# Side-chain changes in a minibinder against a Spiroplasma transposase

The binder covers a surface of helices and adjoining loops on a transposase family protein from an unclassified Spiroplasma. All structures and outcomes here come from computational prediction, not from measurement.

Target sequence, possibly a single domain: MTYFELKDKSDQYFRKIVGINKLVFNEILNILLEHQKLKTTIGGRPYKMSIEDRLVMSLRYLYENRTYHSIGAEYGMVDTTALRNIRSIEDILIKNNKFNNLTNKNIFLKRRIKK

Starting minibinder, 94 residues: MKGMSKKELLARALELFNKAAPKFMTEKNKELGIEVLKDMNKEELIAFIELMEERMDDILNAPSKKEGIIAIANVVDEADEKGDEELERLLAAQ

Backbone model:
Amino acid sequence: MTYFELKDKSDQYFRKIVGINKLVFNEILNILLEHQKLKTTIGGRPYKMSIEDRLVMSLRYLYENRTYHSIGAEYGMVDTTALRNIRSIEDILIKNNKFNNLTNKNIFLKRRIKK
Amino acid sequence: MKGMSKKELLARALELFNKAAPKFMTEKNKELGIEVLKDMNKEELIAFIELMEERMDDILNAPSKKEGIIAIANVVDEADEKGDEELERLLAAQ
Repeated sequence: MTYFELKDKSDQYFRKIVGINKLVFNEILNILLEHQKLKTTIGGRPYKMSIEDRLVMSLRYLYENRTYHSIGAEYGMVDTTALRNIRSIEDILIKNNKFNNLTNKNIFLKRRIKK
Repeated sequence: MKGMSKKELLARALELFNKAAPKFMTEKNKELGIEVLKDMNKEELIAFIELMEERMDDILNAPSKKEGIIAIANVVDEADEKGDEELERLLAAQ
């Protein structure tokens, strides 16, 4: 399931797939896009997946209680690659103060604390 | 708000959204917020209106654009949650 397939669906459909509404998703995406610009400036290697698709995969991992193996297989990658992608997203968001103030986005924080 | 149609509820919700959103949101963000509101059912719209009325002064006094955007997004999220809770009650009553 890609962001391109989801972006033109209704918000009710979108929420059932990724667990959050489009407005909250967009604010999270803006945080990630700002971080991606800094990484590109430092000369880091770009990910093969778009930042939008990496966020969709990460949210589905958490919302559906998937394993890294299961979600990785759906997105065409091995479990260690899925782990790196999802962990990268989580680490960026957990460190961001504005993200920590969003209602119902605590699933990332709660999952990190439980681990 | 009992007895109001979905169209009347949406008009009120948009009025409240448009009172706060221009202070914090780009045109693209405002359009996305309007799309989300248009997709809400009556229970979600009622919750959104009640929360916006309760929090409007705090939202308008947010110390930055990012905090204002987040405050509005949280109202949307909480309204969605209220709709989900009402659906769960209806299904449990069957």

Each variant changes the binder and is compared with the incumbent, the best design so far.

## 1. N74H

Binder Asn74 lies in helix 4, its contacts unknown because the starting design cannot be placed reliably. Computationally, the binder carrying N74H binds less well than the incumbent. Its placement is also uncertain, so contacts offer no explanation.

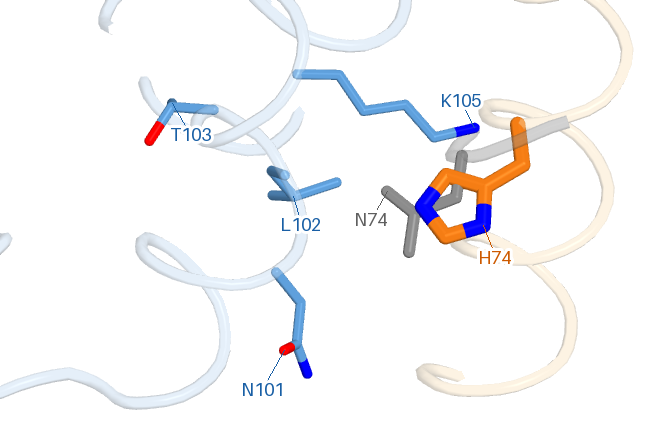
N74H near target Asn101, Leu102, Thr103 and Lys105, with the old side chain gray, the new orange and target residues blue. Throughout, dashed lines are the polar contacts of just the one model drawn; some don't hold up in repeat predictions, and the text doesn't count them.

## 2. E81D

Binder Glu81, also in helix 4, has no assignable partners. The modelled E81D variant is seemingly a weaker binder. It too lacks a dependable pose, leaving the cause open.

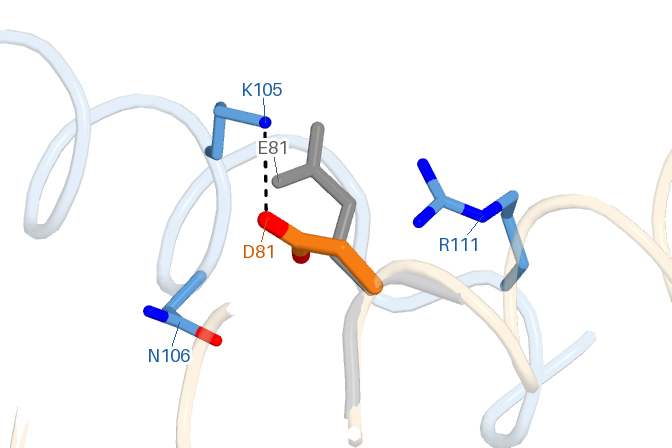
E81D, binders superimposed, near target Lys105, Asn106 and Arg111.

## 3. D80Q

Binder Asp80 is another helix 4 acid with unknown contacts. According to the model, D80Q likely enhances binding greatly, and this variant becomes the incumbent. Gln80 hydrogen-bonds to target Asp11 and Asn21 and rests against Arg15 and Asn21. A neutral amide can donate a hydrogen bond to Asp11, which an acid would probably repel.

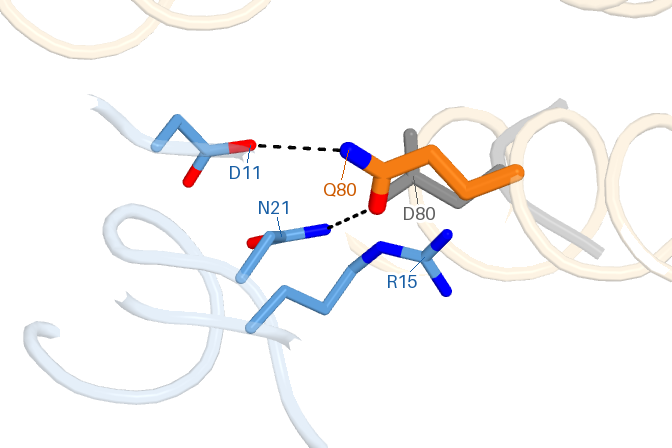
D80Q with target Asp11, Arg15 and Asn21.

## 4. N29Y

Binder Asn29, in helix 2, hydrogen-bonds to target Asn26. Upon N29Y, the complex is predicted to form far less readily. No reliable pose remains, perhaps because the ring cannot fit where the small amide bonds.

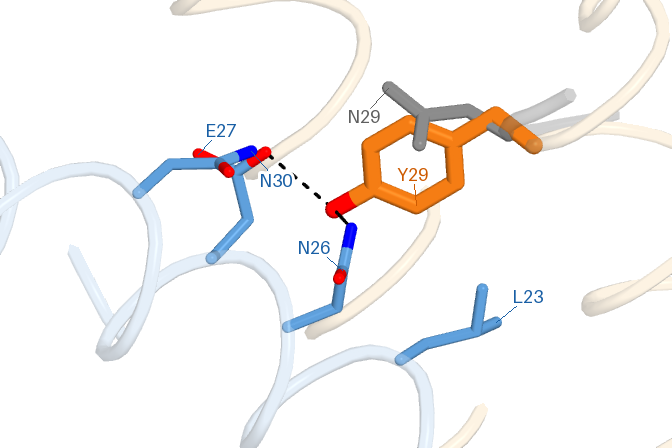
N29Y with target Leu23, Asn26, Glu27 and Asn30.

## 5. I69N

Binder Ile69, in helix 4, lies against target Glu27. Relative to the incumbent, I69N strengthens the predicted association and is kept. Asn69 hydrogen-bonds to Glu27, as binder Asn29 now does, although binder Lys66 loses its salt bridge to target Glu34. An amide probably suits the carboxylate better than a hydrocarbon does.

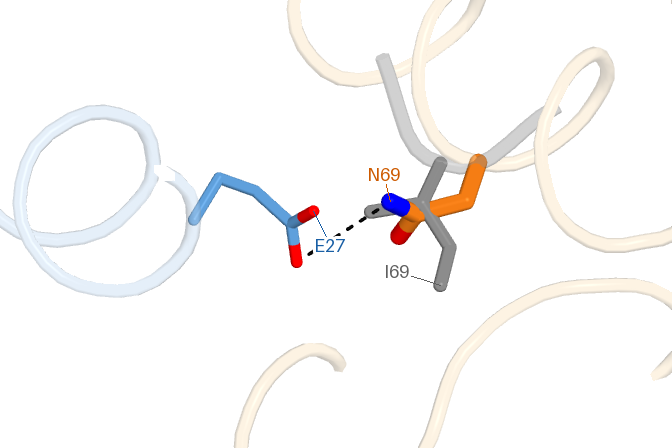
I69N with target Glu27.

## 6. L32V, G33E and E35K

In binder helix 2, Leu32 contacts target Lys22, Leu23 and Asn26, Gly33 grazes Leu23, and Glu35 forms a salt bridge with Lys22. Computationally, this variant binds far less well than the incumbent. It cannot be placed confidently. Lost packing, crowding or charge reversal beside Lys22 could each contribute.

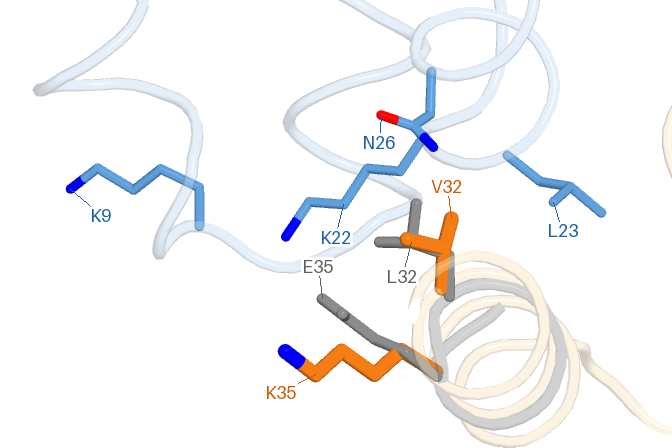
L32V and E35K, overlaid on the incumbent's pose, with target Lys9, Lys22, Leu23 and Asn26.

## 7. V76F

Binder Val76, in helix 4, touches target Leu23. The modelled V76F variant is seemingly a much weaker binder. Phe76 still meets Leu23, but binder Glu81 loses its salt bridge to target Arg15. The larger ring may shift the helix.

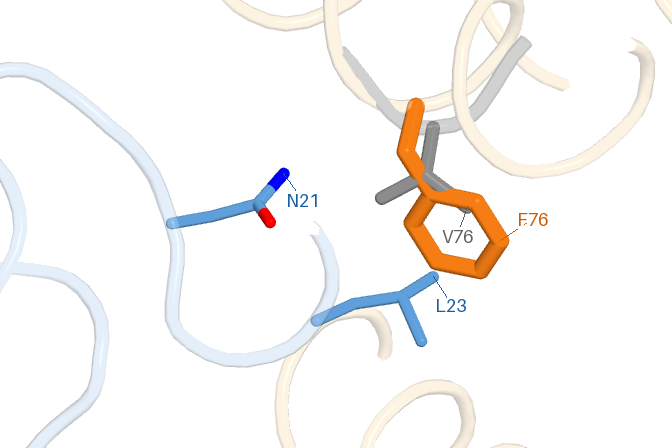
V76F with target Asn21 and Leu23.

## 8. Q80E

Binder Gln80 hydrogen-bonds to target Asp11 and Asn21 and leans on Arg15. The model suggests that Q80E greatly diminishes binding. Glu80 keeps the Asn21 bond and pairs with Arg15, but sits near Asp11. Binder Glu81 loses its bridge to Arg15, and binder Ile70 and Asn74 lose contacts with target Asn101. Repulsion from Asp11 would explain why both acids fare poorly here.

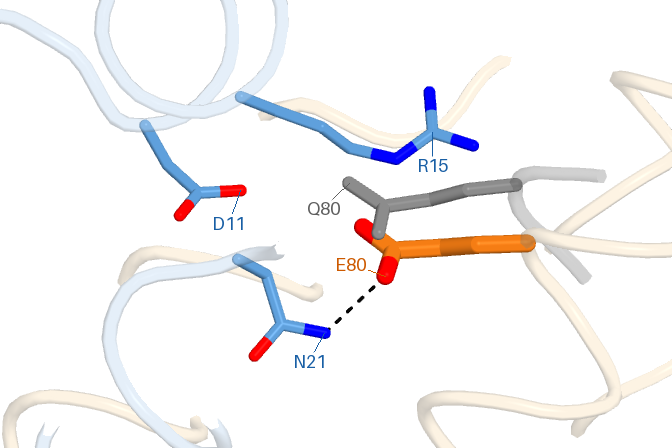
Q80E with target Asp11, Arg15 and Asn21.

## 9. I70E

Binder Ile70, in helix 4, nestles against target Lys98, Asn101 and Leu102. Upon I70E, the complex is expected to form less readily. Glu70 only brushes Asn101, suggesting that this patch rewards packing more than a negative charge near Lys98.

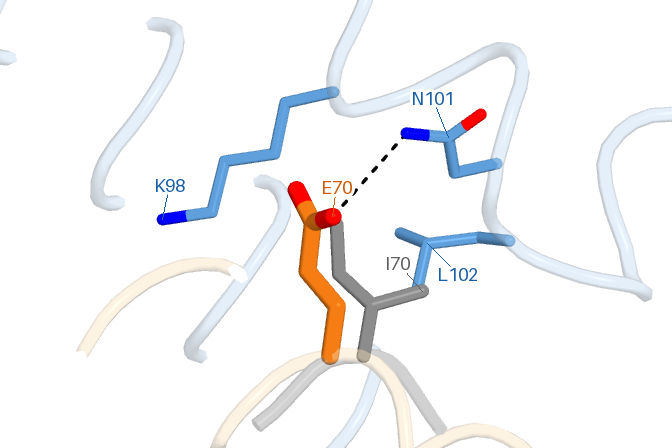
I70E with target Lys98, Asn101 and Leu102.

## 10. K66E, D77T and Q80H

Along binder helix 4, Lys66 contacts target Lys98, Asp77 skims target Asn21, Val24, Thr103 and Asn106, and Gln80 bonds to target Asp11 and Asn21. Together the changes strengthen the predicted association, and all are carried forward.

Glu66 still contacts Lys98. Thr77 and His80 both hydrogen-bond to Asn21, while resting on target Thr103 and Arg15 respectively. Binder Glu44 replaces Glu81 in bridging to Arg15, and binder Asn74 gains a bond to Thr103. Better charge matching and hydrogen bonding may both help, but no single change can be credited.

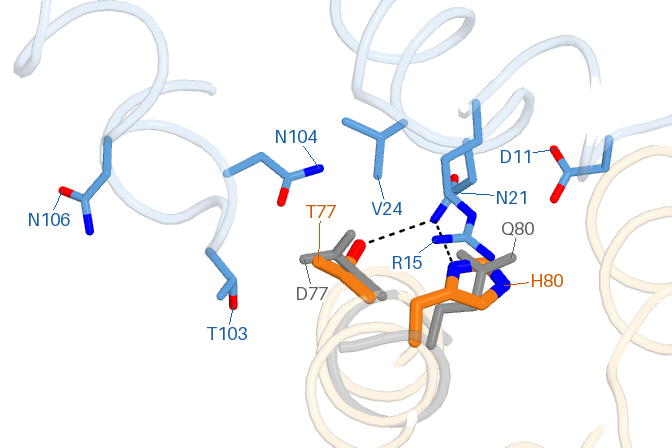
Q80H and D77T with target residues including Asp11, Arg15, Asn21 and Thr103.

## 11. E35D, E66K and N74K

Binder Glu35 pairs with target Lys22, Glu66 contacts target Lys98, and Asn74 hydrogen-bonds to target Asn101 and Thr103. Computationally, this variant compares very unfavorably with the incumbent. Asp35 has no steady partner, Lys66 bridges to target Glu34 but nears the positive Lys98, and Lys74 makes only glancing contacts. Packing around target Leu23 also thins. These losses probably add up, though their shares are unknown.

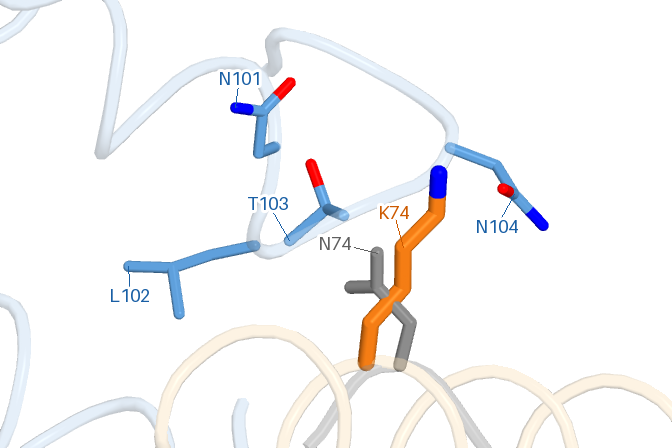
N74K with target Asn101, Leu102, Thr103 and Asn104.

## 12. V36Y

Binder Val36, in helix 2, sits against target Asp11. Modelled with the target, V36Y appears to be a far weaker binder. Its placement becomes uncertain, possibly because tyrosine needs more room than this site offers.

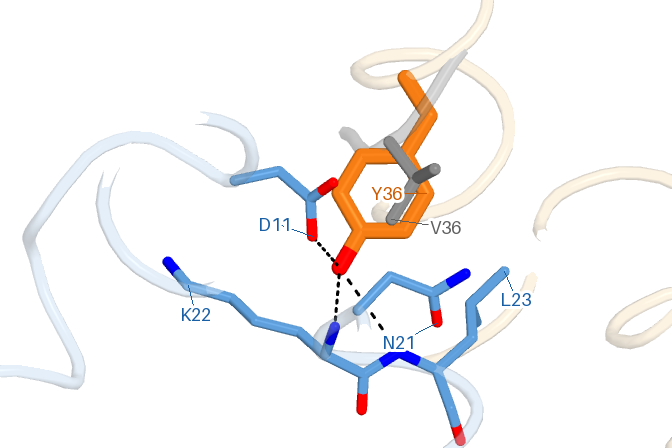
V36Y with target Asp11, Asn21, Lys22 and Leu23.

## 13. H80W

Binder His80 touches target Arg15 and hydrogen-bonds to Asn21. According to the model, H80W likely diminishes binding. Trp80 lies against target Arg15 and Ile20 without the Asn21 bond, and binder Asp84 loses its salt bridge to Arg15. New contacts elsewhere, with target Leu23 and Thr103, apparently fail to compensate.

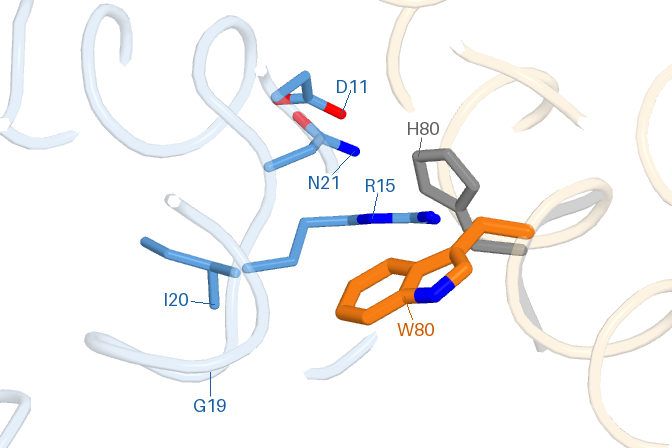
H80W with target Asp11, Arg15, Gly19, Ile20 and Asn21.

## 14. M25R, V36E and E44I

Binder Met25, in a loop, covers target Leu23, Val36 meets target Asp11, and Glu44, in helix 3, pairs with target Arg15. Relative to the incumbent, these changes sharply weaken the computed association. Arg25 bridges to target Glu27 and Glu34 but approaches Lys98, Glu36 sits beside the like-charged Asp11, and Ile44 has no stable contact. Binder Asn69 and His80 lose their hydrogen bonds to the target. Repulsion and lost bonds plausibly outweigh the new bridges, with no one change isolated.

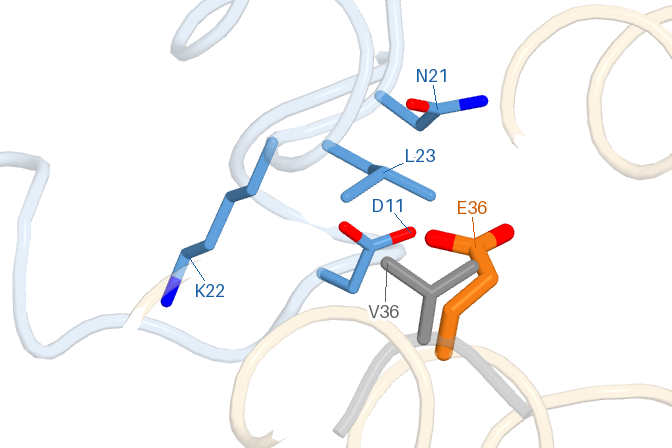
V36E with target Asp11, Asn21, Lys22 and Leu23.

## 15. E78D

Binder Glu78, in helix 4, scarcely reaches target Thr103. Computationally, the binder carrying E78D binds comparably to the incumbent, which stays. Asp78 is just as peripheral, which probably explains the tolerance, although binder Asn74 loses a bond to Thr103.

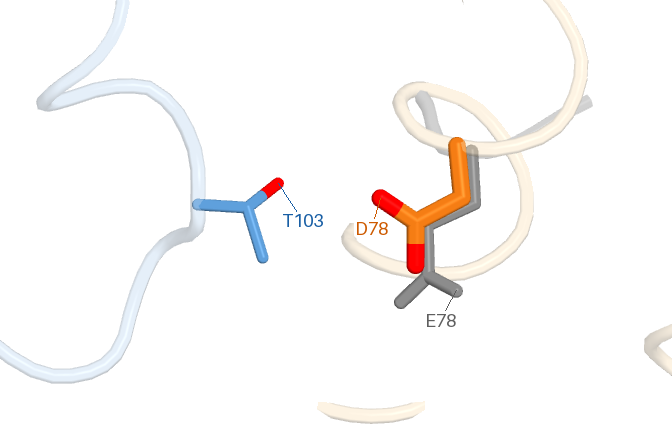
E78D with target Thr103.

## 16. D39S, I70N and N74E

Binder Asp39, in helix 2, bonds to the backbone of target Gln12 despite lying near Asp11. Binder Ile70 contacts target Lys98 and Asn101, and Asn74 bonds to target Asn101 and Thr103. The modelled variant is seemingly a much weaker binder. It adopts a different pose, with Ser39 grazing target Tyr47 and neither Asn70 nor Glu74 holding a steady contact. Removing several anchors together may undo the original arrangement.

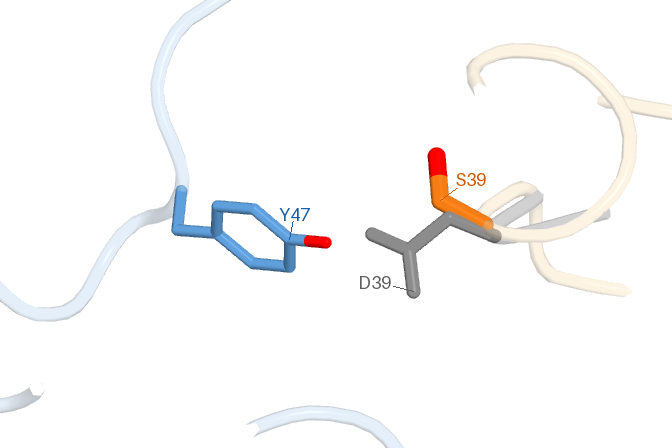
D39S, binders superimposed, with target Tyr47.

## 17. T77M

Binder Thr77 hydrogen-bonds to target Asn21 and touches Thr103. The model suggests that T77M has little effect on binding, and the incumbent stays. Met77 instead lies against target Val24 and Leu102, so hydrophobic contact may offset the lost bond.

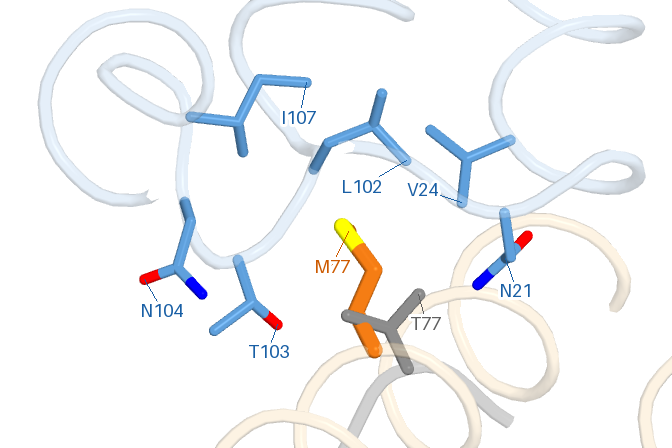
T77M with target residues including Asn21, Val24, Leu102 and Thr103.

## What this target wants

The best design is variant 10, which differs from the start by K66E, I69N, D77T and D80H. It has a confidently modelled interface and is predicted to bind far better than the start.

Final sequence: MKGMSKKELLARALELFNKAAPKFMTEKNKELGIEVLKDMNKEELIAFIELMEERMDDILNAPSKEEGNIAIANVVTEAHEKGDEELERLLAAQ

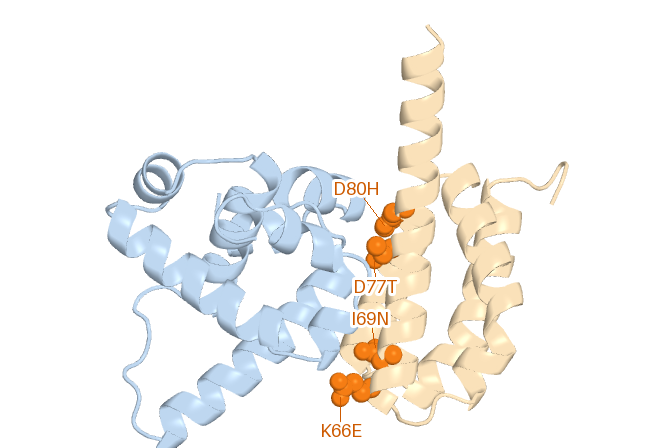
The final complex, with the target pale blue, the binder pale orange and side chains that differ from the start as orange spheres.

The predictions favor an interface carried by binder helices 2 and 4. In helix 4, they favor glutamine or histidine at 80 to bond with target Asn21, an amide at 69 for target Glu27, hydrophobic isoleucine at 70 against target Lys98 and Asn101, and asparagine at 74 for the nearby target backbone. Position 77 accepts threonine or methionine, and 78 either acid.

In and near helix 2, the favored design surrounds target Leu23 with Met25, Asn29 and Leu32, and keeps a compact valine at 36. Its acids meet the target's bases, Glu35 with Lys22 and both Glu44 and Asp84 with Arg15, though none of these acids is changed alone.

The predictions argue against an acid at binder position 80, beside target Asp11, and against bulky aromatics at 29, 36 and 76 or tryptophan at 80. They favor modestly sized side chains that preserve packing and supply hydrogen bonds.